Student: The target is the bacterial UPF0434 protein EVA88_01290, with this sequence: MNDATEQDKPIHAPSATPASASAVEPSMLELLVCPLTKTTLYFDRDAQELVSEQAGLAFPIRQGIPILLVEEARRV

The starting design is this minibinder: SPRLRAAVARLERRLGGSLEEIREGYEEVIRELPPGSPYANFAKGVIEQSDDLEVLRQNAKVLIIMLKNMLQ

Modelled complex:
């Protein structure tokens, strides 16, 4: 069976960006571990943040690199 | 940059090591990066915010991937 079900392009990758200089893949960012809670993080593309739901913190991503410092994090 | 590549390789070999061995690997990588660069700040943030071996080990795996992509 293929993608006939409109559902959802299940693992349909978005188009590759050929000109990317040093893009960090969002799925790799979600492999990071919160330094406070030892849990994985959720990437919020619109906010450009990595959210630790257990810590109640959103860590910023600057220039594609996350900043895992509590003093830089936004409270959620 | 051969020095950074060597530091990355040493960190990678230390992933199964003790907390102190992984910390040394992070510090070697940090020394080979421009001060204040985003990668240096990421690595410093990890080791300054946590003494947990699994936190350091898992985030080192990601750091290694990011640095290898940068170096290619």
């Amino acid at each position: 069976m293929n993608d006939a079900t409109e559902q959802d392009k299940p693992i349909h990758a978005p188009s590759a960006t050929p000109a990317s200089a040093s893009a960090v893949e969002p799925s790799m960012l979600e492999l990071l571990v919160c330094p406070l809670t030892k849990t994985t993080l959720y990437f919020d593309r619109d906010a450009q943040e990595l959210v630790s739901e257990q810590a109640g913190l959103a860590f910023p991503i600057r220039q594609g690199i996350p900043i895992l410092l509590v003093e830089e994090a936004r409270r959620v | 940059s051969p020095r950074l590549r060597a530091a990355v390789a040493r960190l990678e070999r230390r992933l199964g090591g003790s907390l102190e061995e992984i910390r040394e690997g992070y510090e070697e990588v940090i020394r080979e990066l421009p001060p204040g660069s985003p990668y240096a700040n990421f690595a410093k943030g990890v080791i300054e915010q946590s003494d947990d071996l699994e936190v350091l080990r898992q985030n080192a795996k990601v750091l290694i991937i990011m640095l290898k992509n940068m170096l290619q």

Tutor: All structures and binding effects discussed here come from prediction rather than measurement.

Student: Does the S50V mutant weaken or strengthen the binder's association with the target?

Tutor: It is predicted to weaken it. The binder's Ser50 sits in a loop, against the target's Pro35. With valine, no reliable complex emerges, so the new contacts are unknown. A branched side chain may be too bulky there, or the loop may miss serine's hydroxyl.

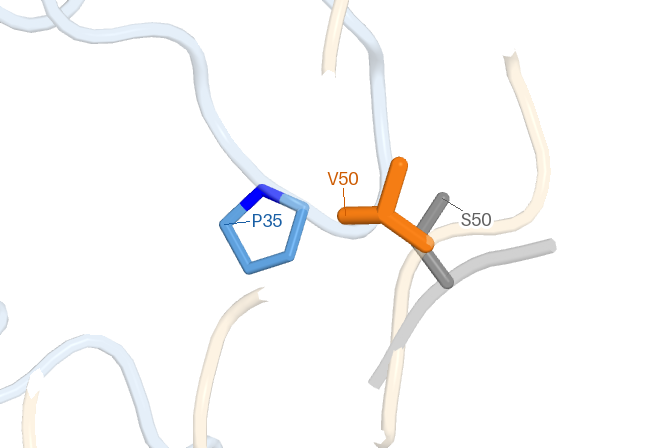
S50V beside the target's Pro35, with the old side chain gray, the new one orange and the target blue. The close-ups each come from a single predicted structure, whose polar contacts are dashed; only those that persist from model to model count as bonds in the text.

Student: Tell me what V55W does to affinity.

Tutor: It sharply lowers predicted affinity. Val55, on the binder's fourth helix, rests against the target's Pro35 and Lys38. Tryptophan leaves the binding mode uncertain, probably because its double ring cannot fit a space that suits valine.

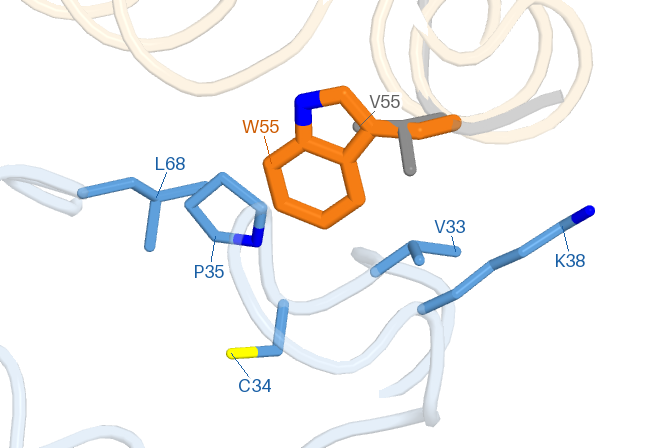
V55W laid onto the earlier pose, near the target's Val33, Pro35 and Lys38.

Student: Is V55I harmful or helpful?

Tutor: Harmful, the predictions suggest, though less so than tryptophan. Isoleucine keeps valine's branching and adds just one carbon, yet it too gives no dependable pose. The fit against the target's Pro35 and Lys38 seems to leave little spare room.

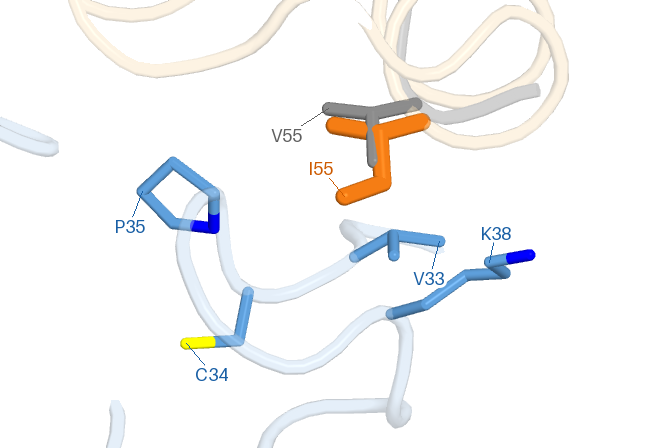
V55I with the target's Val33, Cys34, Pro35 and Lys38.

Student: Does V46I/V62I weaken or strengthen the association?

Tutor: It strengthens it in the model, and this becomes the best design so far. Binder position 46, on the third helix, only grazes the target's Leu68 before and after. Position 62, on the fourth, still lies against the target's Met28, Leu31 and Leu32. An extra carbon may fill that hydrophobic patch better, but this pair cannot show which mutation matters.

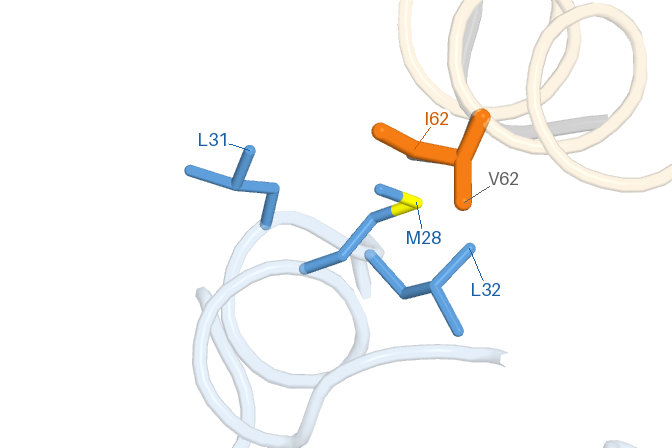
V62I with the target's Met28, Leu31 and Leu32.

Student: What does N59H do to affinity?

Tutor: It leaves predicted affinity about the same, so Asn59 stays. On the binder's fourth helix, both residues touch the target's Leu32 and Val33 and hydrogen-bond to the Val33 backbone. Nearby, the binder's Val55 gains contact with Val33 as Gln58 loses it, and its Phe42 leaves the target's Leu68. Histidine seems able to do asparagine's job without improving on it.

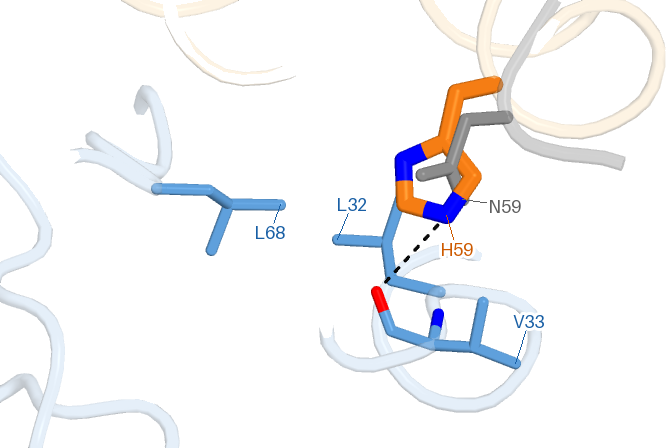
N59H with the target's Leu32, Val33 and Leu68.

Student: Is S50I harmful or helpful?

Tutor: Very harmful, by prediction, with no trustworthy pose. Isoleucine is larger than valine and fares worse in this binder loop, which fits the idea that space beside the target's Pro35 is tight.

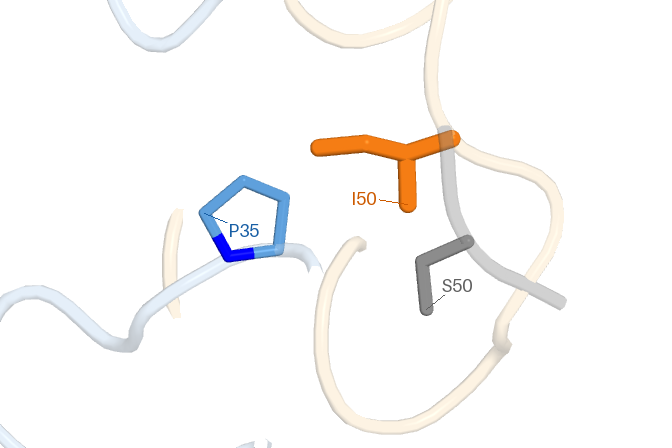
S50I beside the target's Pro35.

Student: Does Q58K/N59Q make the association weaker or stronger?

Tutor: Much weaker, as modelled. The binder's Gln58 and Asn59, neighbors on the fourth helix, hydrogen-bond to the target's backbone at Leu31 and Val33 respectively. The mutant cannot be placed with confidence. Lysine replaces an amide with a charge and glutamine moves an amide one carbon outward, so either could spoil those bonds.

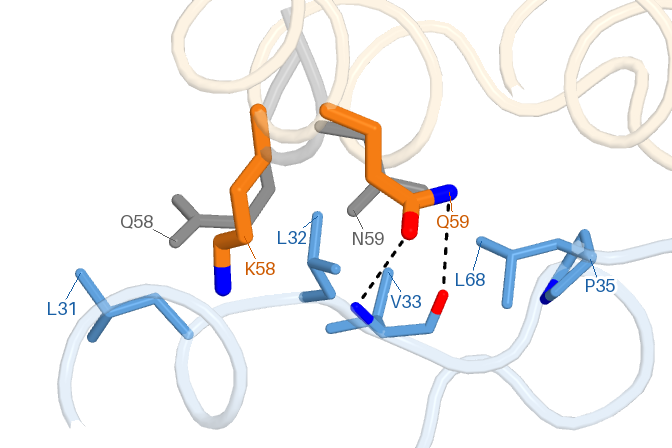
Q58K/N59Q with the target's Leu31, Leu32 and Val33.

Student: Tell me how Q49S/I62E affects affinity.

Tutor: Predicted affinity falls steeply, and the pose becomes uncertain. Gln49, on the binder's third helix, hydrogen-bonds to the target's backbone at Leu68 and Val70 and touches its Leu69. Serine is probably too short for that. Meanwhile, glutamate at binder position 62 would bring a charge to the hydrophobic patch. Either change could explain the loss.

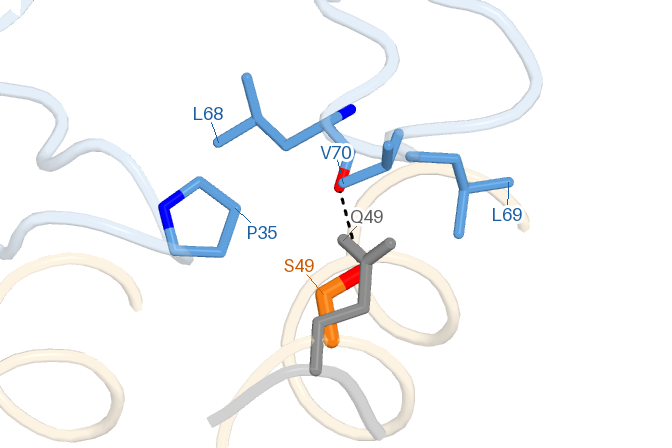
Q49S with the target's Leu68, Leu69 and Val70.

Student: Does D52Q hurt or help?

Tutor: It is expected to hurt a great deal. The binder's loop residue Asp52 forms a salt bridge with the target's Lys38. Glutamine still touches that lysine but, being neutral, loses the bridge, and the binder's Ile62 also loses the target's Met28. The negative charge appears to matter more than contact alone.

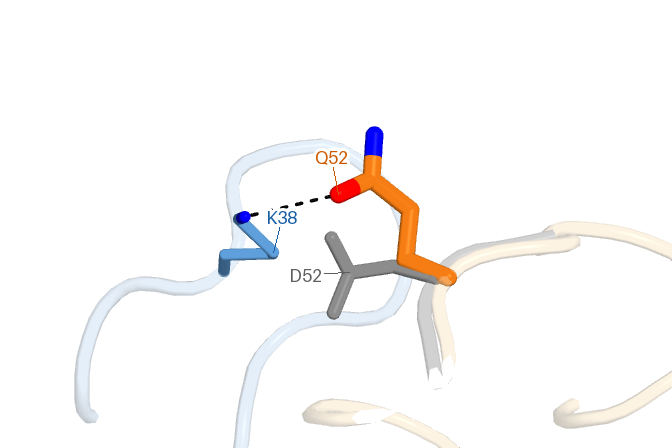
D52Q beside the target's Lys38, with the old binder laid onto the new pose.

Student: Does Q58Y weaken or strengthen the association?

Tutor: It greatly weakens it in the prediction, leaving no convincing complex. The binder's Gln58 hydrogen-bonds to the target's Leu31 backbone and leans on its Val33. Tyrosine can form hydrogen bonds too, but its rigid ring probably cannot put the hydroxyl where the flexible amide reaches.

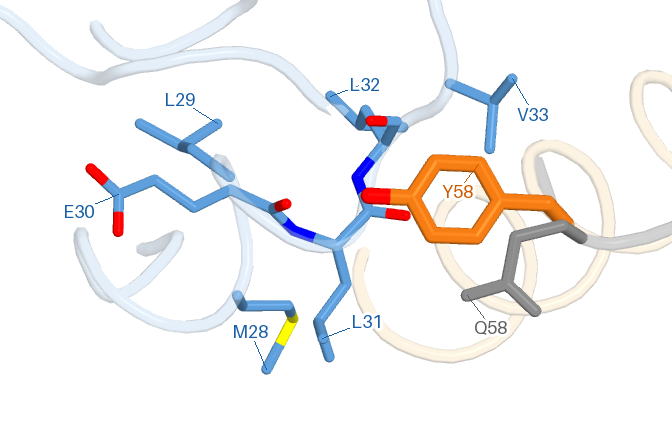
Q58Y laid onto the earlier pose, beside target residues Met28 through Val33.

Student: Tell me what V55L/N69Q does to affinity.

Tutor: It lowers computed affinity substantially, and no pose is reliable. The binder's Asn69, late in the fourth helix, only brushes the target's Ala23, whereas Val55 sits against the target's Pro35 and Lys38. The other larger residues at 55 make me suspect leucine, though glutamine's part is not separated out.

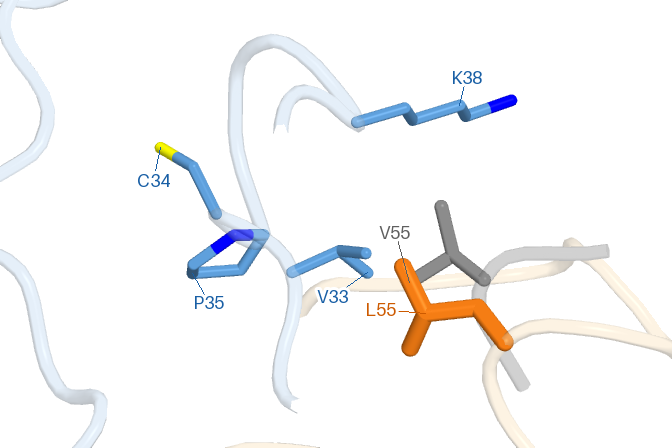
V55L with the target's Val33, Cys34, Pro35 and Lys38.

Student: Is N59W harmful or helpful?

Tutor: Harmful, going by the model. Tryptophan keeps the hydrogen bond to the target's Val33 backbone and touches its Leu29, Leu32, Leu41 and Leu68. The binder's third helix gains contacts too. However, the binder's Phe42 loses the target's Leu32, and its Gln58 loses both the Leu31 hydrogen bond and the Val33 contact. The large ring seems to gain ground at its neighbors' expense.

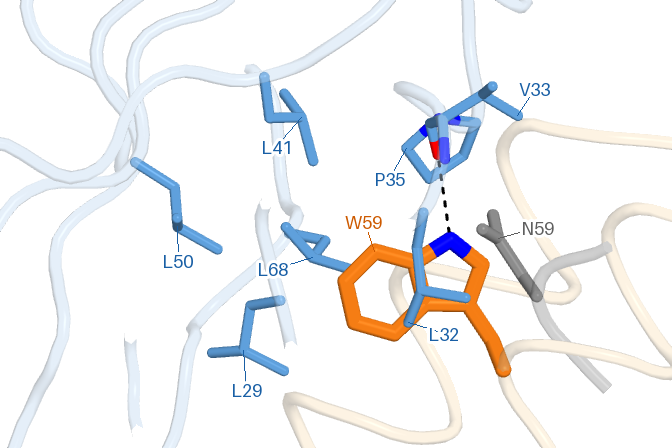
N59W among target residues including Leu29, Leu32, Val33, Leu41 and Leu68.

Student: Does N69R weaken or strengthen the association?

Tutor: It strengthens it greatly in the prediction, so Arg69 joins Ile46 and Ile62 in the best design so far. Where asparagine hardly reaches the target's Ala23, the long, positive arginine forms a salt bridge with the target's Glu25, a likely source of the gain. The binder's Pro38, Phe42 and Ile46 also settle against the target's Gln63, Ile65 and Leu68, respectively.

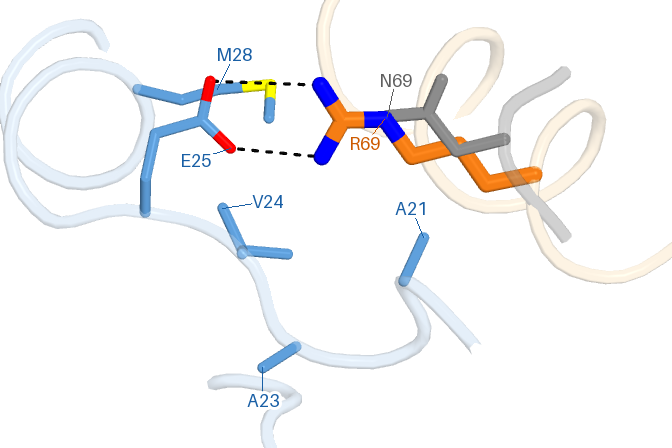
N69R with the target's Ala23, Val24 and Glu25.

Student: What does Y39F do to affinity?

Tutor: It leaves modelled affinity essentially unchanged, and Tyr39 is kept. Either ring, on the binder's third helix, rests on the target's Ile65, so the hydroxyl looks dispensable. The binder's Ile46 and Met66 lose touch with the target's Leu68 and Ile65, at no evident cost.

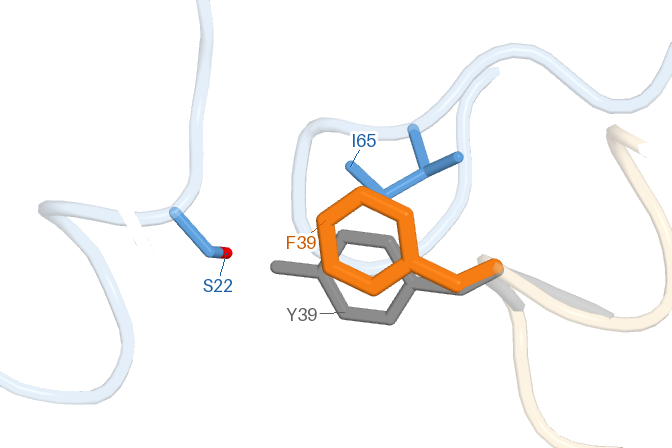
Y39F with the target's Ser22 and Ile65.

Student: Is I62V harmful or helpful?

Tutor: Harmful, by prediction. The restored valine still meets the target's Met28, Leu31 and Leu32, but the binder's Pro38 and Ile46 lose the target's Gln63 and Leu68. This isolates one half of V46I/V62I and shows that Ile62 contributes in the present design, perhaps by filling the patch more snugly.

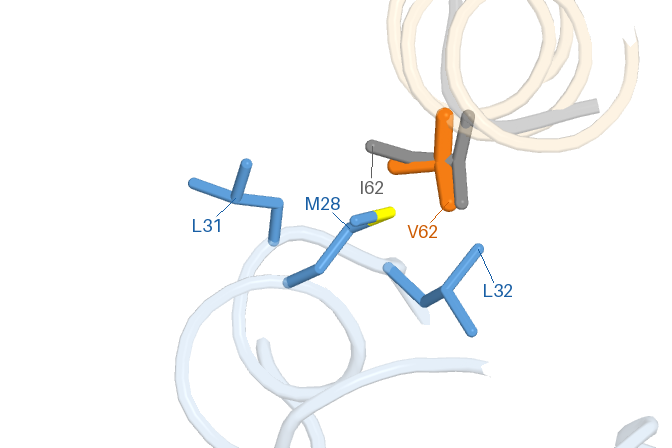
I62V with the target's Met28, Leu31 and Leu32.

Student: Does F42W/I62R loosen or tighten the association?

Tutor: It is predicted to loosen it severely, with no credible pose. Phe42, on the binder's third helix, nestles among the target's Leu32, Ile65, Pro66 and Leu68, where tryptophan may be too large. Arginine at binder position 62 would put a charge against hydrophobic side chains, as glutamate would. The two effects cannot be told apart here.

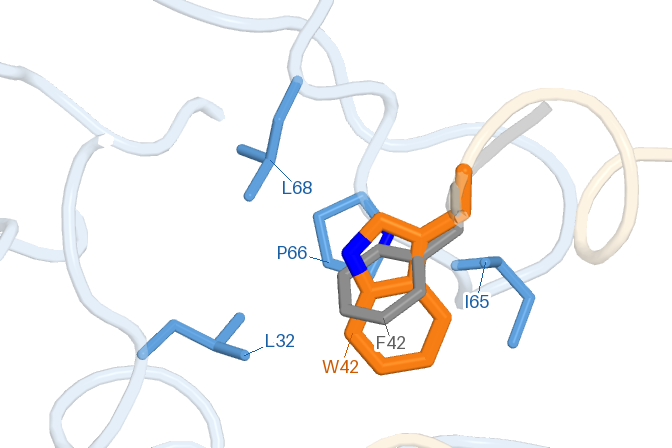
F42W laid onto the earlier pose, with the target's Leu32, Ile65, Pro66 and Leu68.

Student: Tell me what L63F does to affinity.

Tutor: It raises predicted affinity a great deal, and Phe63 enters the best design so far. Neither leucine nor phenylalanine at this spot on the binder's fourth helix makes steady contact with the target, so contacts do not explain the gain. Better packing within the binder is one guess.

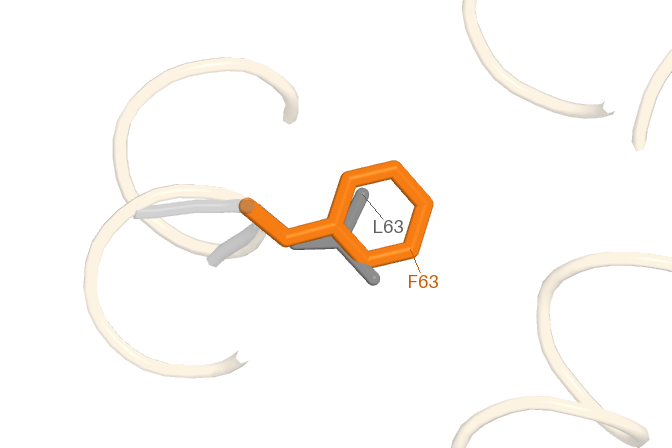
L63F, with no target residue close enough to be drawn.

Student: Is G45S harmful or helpful?

Tutor: Harmful, the model suggests, so Gly45 stays. On the binder's third helix, glycine just skims the target's Pro35, Leu68 and Leu69. Serine presses on both leucines, but the binder's Asn41 loses the target's Ile67 and Leu69, and its Pro38 loses the target's Arg62. Even a small side chain may hold this helix away from the target.

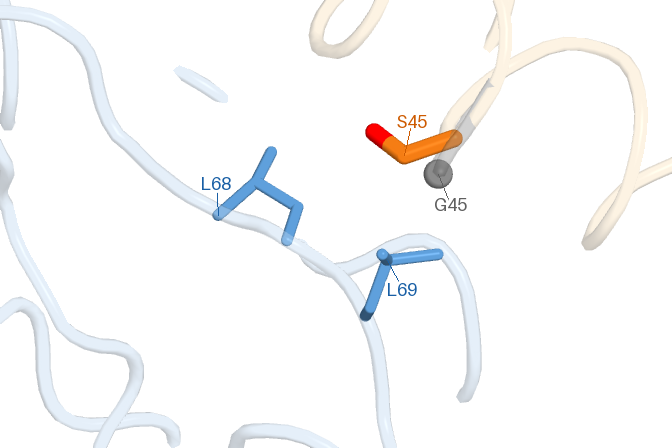
G45S with the target's Leu68 and Leu69.

Student: Which design is best overall?

Tutor: The one carrying V46I/V62I/L63F/N69R. It has a confidently modelled interface and is predicted to bind far better than the starting design.

Its sequence is: SPRLRAAVARLERRLGGSLEEIREGYEEVIRELPPGSPYANFAKGIIEQSDDLEVLRQNAKIFIIMLKRMLQ

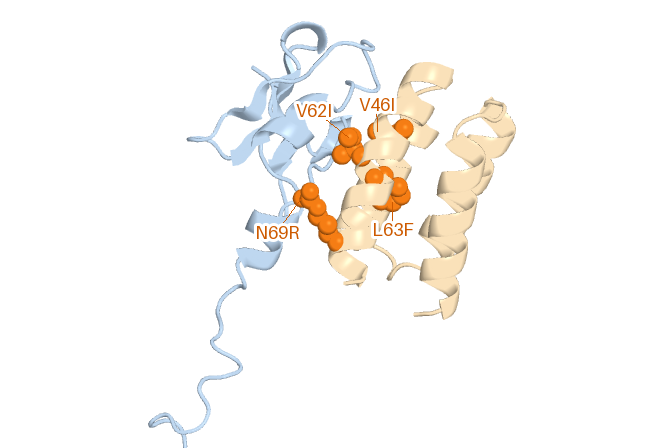
The final complex, with the target pale blue, the binder pale orange and the side chains that differ from the start as orange spheres.

Student: What does this target want from a binder?

Tutor: The predictions favor a close hydrophobic fit from the third and fourth helices. The binder's Phe42 covers the target's Leu32, Ile65, Pro66 and Leu68, and its Ile62 suits the target's Met28, Leu31 and Leu32 better than valine does. Either tyrosine or phenylalanine serves at binder position 39. Away from the contact surface, phenylalanine is preferred to leucine at 63.

They also favor well-placed polar groups. The binder's Gln49, Gln58 and Asn59 hydrogen-bond to the target's backbone, with histidine tolerated at 59. Charges should be complementary: the binder's Asp52 and Glu54 pair with the target's Lys38, and its Arg69 pairs with the target's Glu25 while hydrogen-bonding to the Ala23 backbone.

The predictions argue against enlarging the binder's Gly45, Ser50 or Val55, putting large rings at 58 or 59, or neutralizing Asp52. Charge at 62 also looks unwise, though that evidence comes only from double mutants. Extra contacts seem worth having only when they leave the neighboring ones in place.